User: What surface does this 83-residue minibinder cover on its target, an AraC family transcriptional regulator?

Target sequence: MDRLSYILDQLNVNAGVFFRGQLCGLASFEEEGTGYIHVLRSGVLDIMEANREKLTLSEPTMIFSVRSQPHQLFGANREGAEMICASIKFQTGSRNPVLDALPDSVVLPLSSVQGLGSFVDVLFAEAEAAQEGRDAVMNRLVEVIFVNVLRHVVSDGETPKGLLSALADRQLSKVLSCIDSNLNGDLSVDRLAEVATMSRSTFIQHFKNILGLAPGEYVQNTRIAAAKKLILKDKPMSIICFEVGYEDASGFSRAFKKNTGMTPREWKKLNTTAAEAVSASVAEKAHVA

Starting binder: MRVFKFRFDDYDDMFSFGDDLIDFLREQGSYGENGNFILHRSMTSDGPYFVELYTDDDDFDIDDFDYSDFDLDDDYEEYEIED

Model: It covers an exposed strand edge and the neighboring strands and loops. The binder's second strand pairs with the backbone of target L26 and S28, while its first helix lies against target F18 and F19 and reaches the target loop at N77 and R78. All structures and outcomes here are computed, with no confirmation by experiment.

User: Each step changes the current lead, the best binder so far. What does G35W+S45N do to the starting design?

Model: Both swaps are in binder loops, where G35 grazes target V288 and S45 hydrogen-bonds to target E31. Predicted binding is greatly reduced, and the binder has no reliable placement. Tryptophan may strain a loop that needs glycine's flexibility, or asparagine may lose the serine's bond, but the pair cannot be separated.

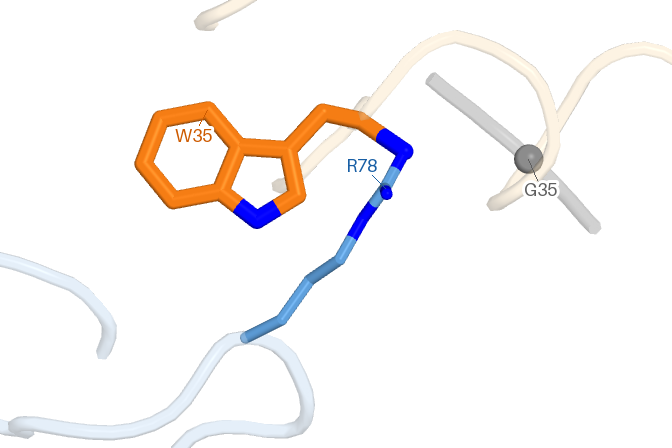
G35W near target R78, with the old binder overlaid on the new pose, the old side chain gray, the new one orange and target residues blue. Only one of the repeated predictions is pictured each time, with dashes for its possible hydrogen bonds; the description keeps to bonds found in a majority of the models.

User: What about L39Y?

Model: Binder L39, in the second strand, shares a backbone hydrogen bond with target L26. The swap ranks far worse, leaving no trustworthy contacts. Tyrosine has the same backbone groups, so the likely problem is that its larger ring disturbs the packing that positions the strand.

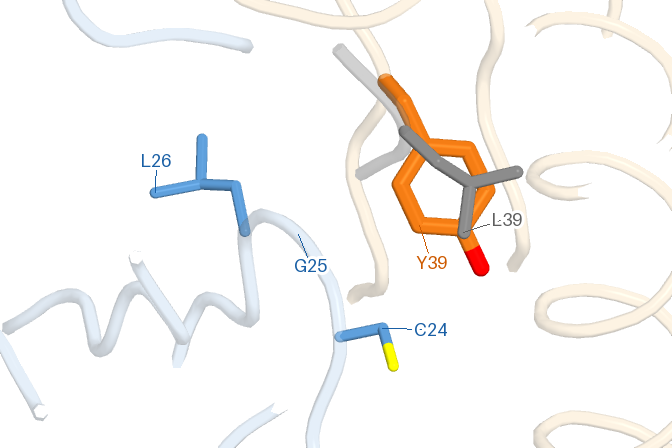
L39Y with target C24, G25 and L26.

User: How does Y31Q+H40D fare?

Model: Binder Y31, in a loop, rests against target N77 and hydrogen-bonds to it. Binder H40 lies across target L26, A27 and S28, with a hydrogen bond to S28. The pair is disfavored by the calculation, and the docking becomes uncertain. Both swaps remove a ring from the interface, so lost packing at either site could be responsible.

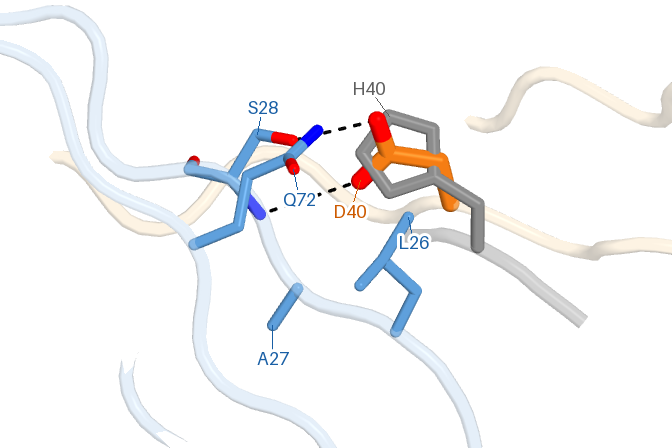
H40D with target L26, A27, S28 and Q72.

User: And R26P?

Model: Binder R26 reaches from the first helix to hydrogen-bond with the backbone of target N77 and R78. Proline is expected to reduce affinity sharply, and no dependable complex emerges. It cannot donate those bonds and probably distorts the helix too.

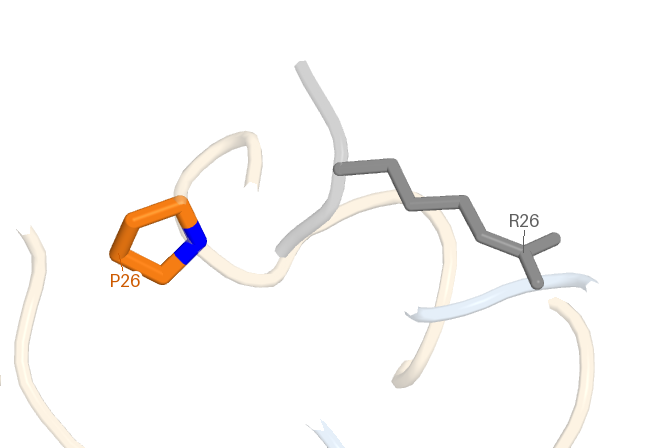
R26P, with the old binder overlaid on the new pose and no target residue near enough to draw.

User: What happens with I38Y?

Model: Binder I38, in the pairing strand, touches A286 near the target's C-terminus. This step ranks worse. The pose is too uncertain to assign new contacts, though a long ring with a polar tip may fit this space less well than a compact aliphatic chain.

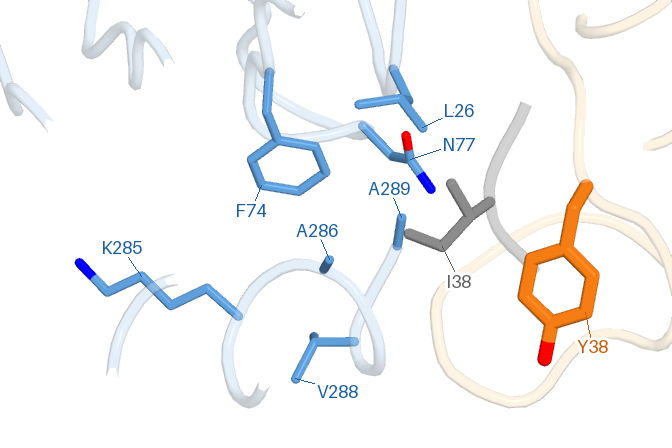
I38Y among target L26, F74, N77, K285 and A286.

User: What does I22V+L39K do?

Model: Binder I22, in the first helix, only brushes target C24, and binder L39 pairs with the backbone of target L26. Predicted binding is strongly reduced, with no settled placement. A charge in place of leucine could upset hydrophobic packing, which would agree with the sensitivity seen in L39Y, but the shorter valine may contribute.

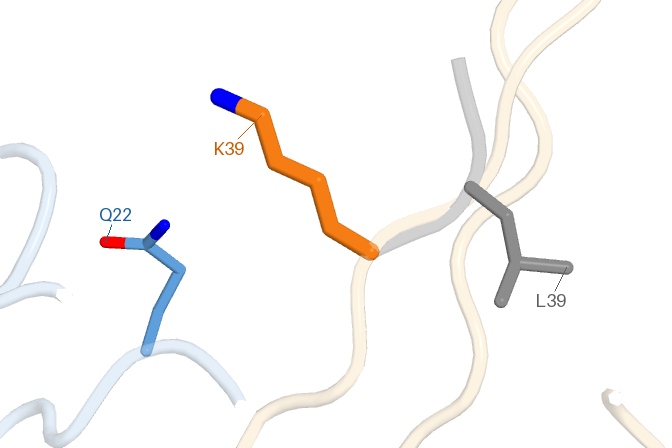
L39K near target Q22, with the old binder overlaid on the new pose.

User: How about H40Q?

Model: Binder H40 covers target L26 through S28 and hydrogen-bonds to that serine. Glutamine is expected to reduce affinity. Its contacts cannot be read with confidence, but since it can also form hydrogen bonds, the result suggests that histidine's flat shape or bonding geometry matters.

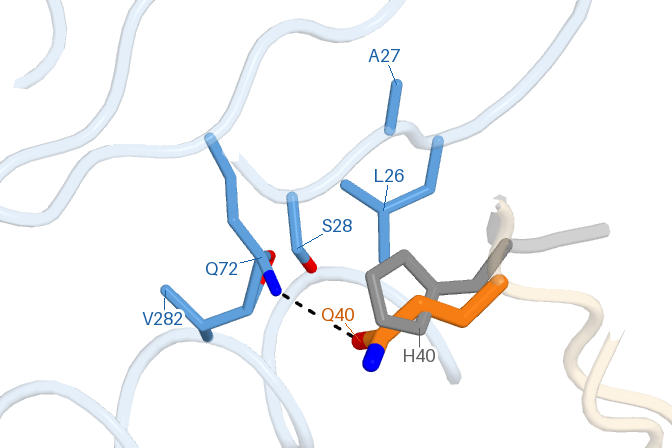
H40Q with target L26, A27, S28, Q72 and V282.

User: And R41K, next door?

Model: Binder R41 pairs through its backbone with target L26 and S28. The calculation disfavors lysine and gives no firm pose. Those backbone bonds do not explain the result, although keeping the positive charge is evidently not enough.

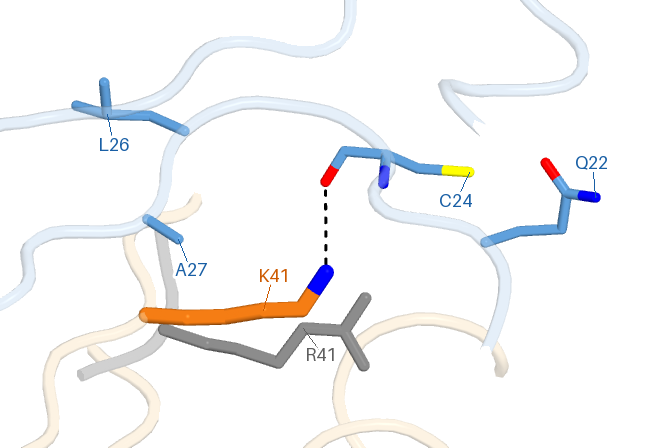
R41K with target Q22, C24, L26 and A27.

User: What comes of Y31F+H40F?

Model: Binder Y31 touches and hydrogen-bonds to target N77, and binder H40 does the same with target S28 while lying over the adjoining strand. The design ranks far worse and has no reliable binding mode. Both sites stay aromatic but lose their side-chain hydrogen bonding, and this step alone cannot say which change matters.

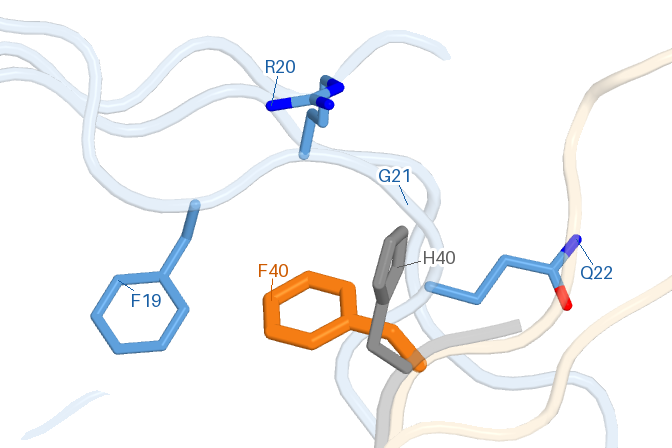
H40F near target F19, R20, G21 and Q22, with the old binder overlaid on the new pose.

User: What about G32R+T44Y?

Model: In the binder's loops, G32 lightly touches target N77 and R78, and T44 rests on target E30. The pair is heavily disfavored by the calculation. No credible interface remains to inspect, but either large side chain might crowd the target or reshape its own loop.

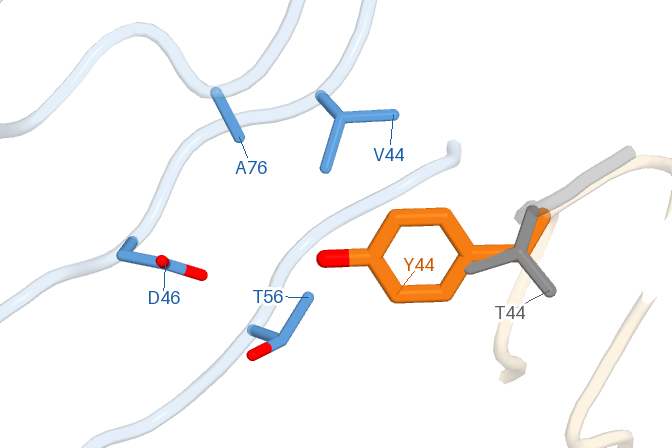
T44Y near target V44, D46, T56 and A76, with the old binder overlaid on the new pose.

User: How does F15Y+R41E compare?

Model: Binder F15 sits against target F19 from the first helix, and binder R41 pairs with target L26 and S28. Predicted binding is much reduced, and the placement is unreliable. The added hydroxyl may be hard to accommodate, or glutamate, a charged and relatively poor strand former, may unsettle the pairing.

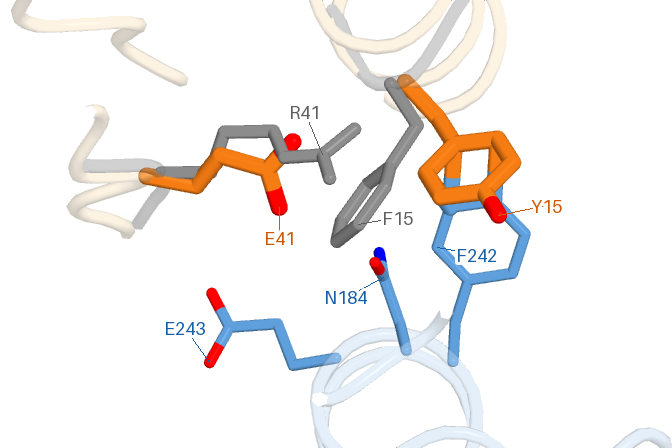
R41E and F15Y with target N184, F242 and E243, the old binder overlaid on the new pose.

User: What does Y11H do?

Model: Binder Y11, in the first helix, leans on target F18 and hydrogen-bonds to its backbone. Predicted binding is essentially unchanged, so the starting design remains the current lead. Histidine keeps the bond but loses the packing, while binder I38 gains contact with target A289. The retained bond may be sufficient, or the small changes may offset each other.

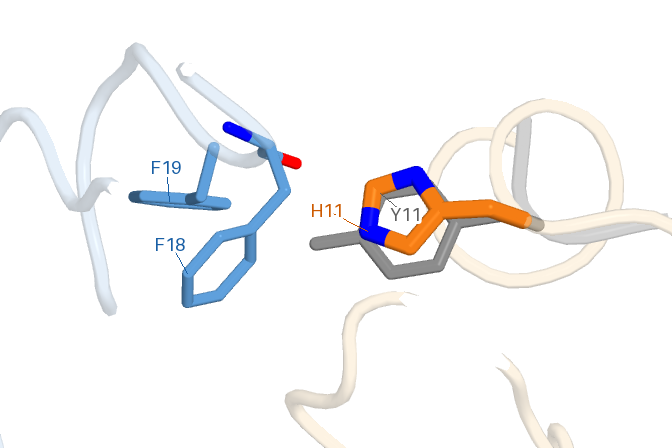
Y11H with target F18 and F19.

User: And Y31F by itself?

Model: Binder Y31 both contacts target N77 and hydrogen-bonds to it. Predicted binding is improved, and this design becomes the current lead. Binder F31 gives up the bond, stays against target N77 and adds contact with target C24, so a nonpolar ring seems to suit this spot. That also points to H40F as the likely liability in Y31F+H40F.

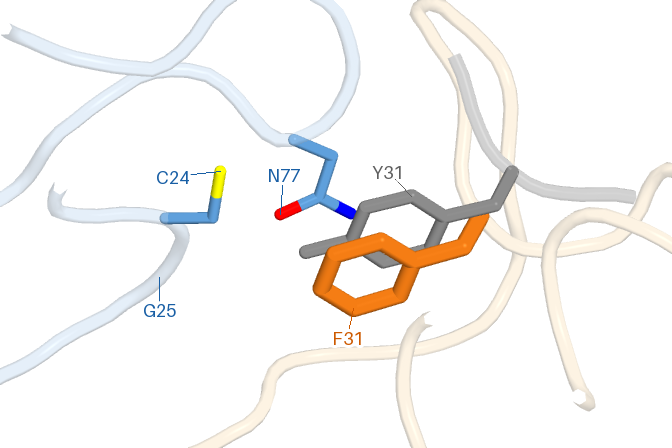
Y31F with target C24, G25 and N77.

User: On that background, what does I38L+R41Y do?

Model: In the current lead, binder I38 touches target K285 and A286, and binder R41 makes backbone bonds to target L26 and S28. The pair is expected to enhance affinity, and both swaps are carried forward.

Binder L38 keeps those contacts and adds target G25 and A289. Binder Y41 preserves the pairing and lays its ring against target L23 and A27. Elsewhere, binder I22 settles against target C24, and binder D12 and D46 form salt bridges with target R20 and K89, respectively. Fuller packing along the strand may seat the whole binder better, though neither swap can be credited alone.

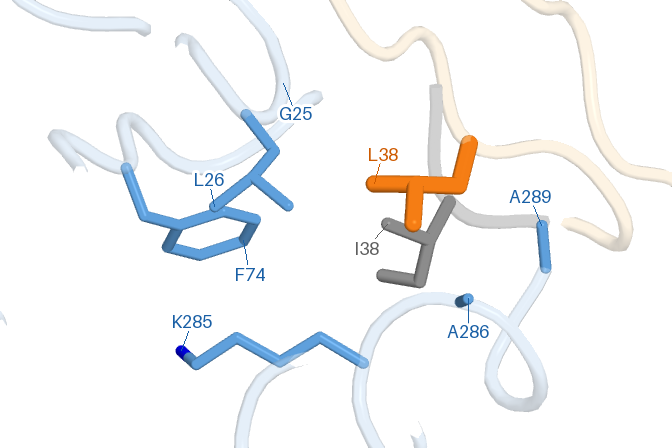
I38L with target G25, L26, F74, K285, A286 and A289.

User: What happens with L38I+H40F?

Model: Binder L38 contacts target G25, K285, A286 and A289, while binder H40 lies on target L26 and S28 and hydrogen-bonds to the latter. This ranks far worse than the current lead, with no convincing pose. Isoleucine is compatible with the earlier leads, so suspicion again falls on phenylalanine, which cannot make histidine's bond. Still, H40F never appears alone, and the reversion may add to the loss.

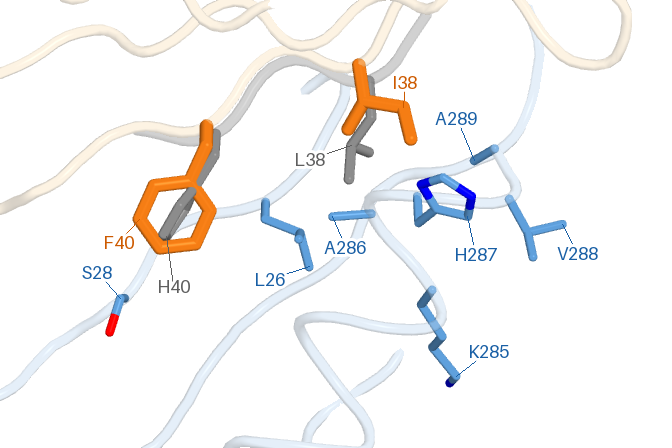
L38I and H40F with target L26, S28 and K285 through A289.

User: How about F15N+N34D?

Model: Binder F15 rests on target F19, while binder N34 is in a loop with no persistent target contact. The calculation favors the pair, which joins the current lead.

Binder N15 still touches target F19, and now also contacts target R20 and hydrogen-bonds to its backbone. Binder D34 makes no lasting contact. Binder Y11 and M14 gain packing against target F19, and Y11 also reaches target D135, while binder M1 and F37 lose contacts with the target's C-terminal tail. The smaller, polar side chain may let the helix sit closer, but an indirect effect of N34D cannot be excluded.

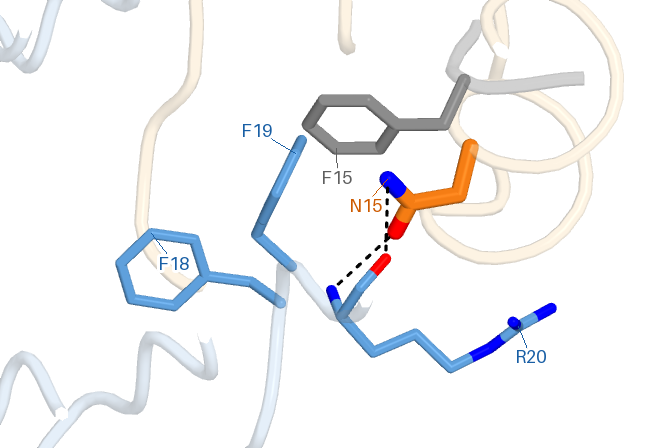
F15N with target F18, F19 and R20.

User: Which design is best overall?

Model: The one carrying F15N+Y31F+N34D+I38L+R41Y. It ranks far better than the start, and its interface is predicted with confidence.

Final binder: MRVFKFRFDDYDDMNSFGDDLIDFLREQGSFGEDGNFLLHYSMTSDGPYFVELYTDDDDFDIDDFDYSDFDLDDDYEEYEIED

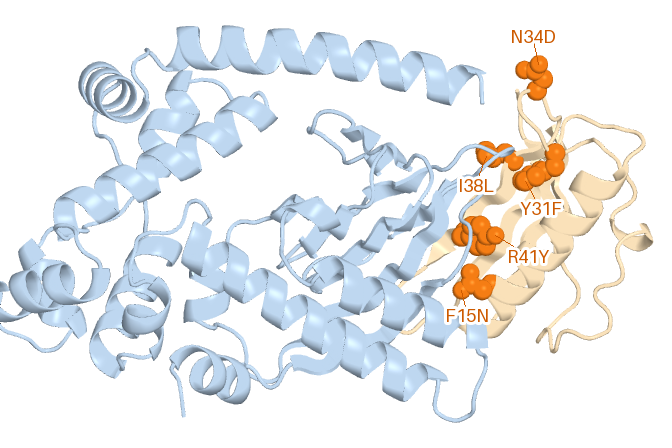
The whole final complex, with the target pale blue, the binder pale orange and side chains that differ from the start as orange spheres.

User: What does this target want from a binder?

Model: The predictions favor a strand that pairs with target L26 and S28 through binder positions 39, 41 and 43. Along it, they prefer leucine at 39 and histidine at 40, which combines packing with a bond to target S28. Leucine at 38 and tyrosine at 41 are favored together, and the unvaried binder M43 covers target F18, F19 and F29.

On one flank, they favor a nonpolar ring at binder 31 against target C24 and N77, and arginine at binder 26 to bond with the backbone of target N77 and R78. Around target F19 and R20, the best model uses a hydrogen-bonding ring at binder 11 and a small amide at 15, the latter seen only with N34D. Binder D12 forms salt bridges with target R20 and R134, as binder D46 does with target K89.

In the binder, the predictions argue against proline at 26, tyrosine at 38 or 39, glutamine at 40 and lysine at 41. Other replacements of H40, a charge at 39, glutamate at 41 and bulky residues in place of the loop glycines also look unfavorable, though that evidence comes only from paired swaps.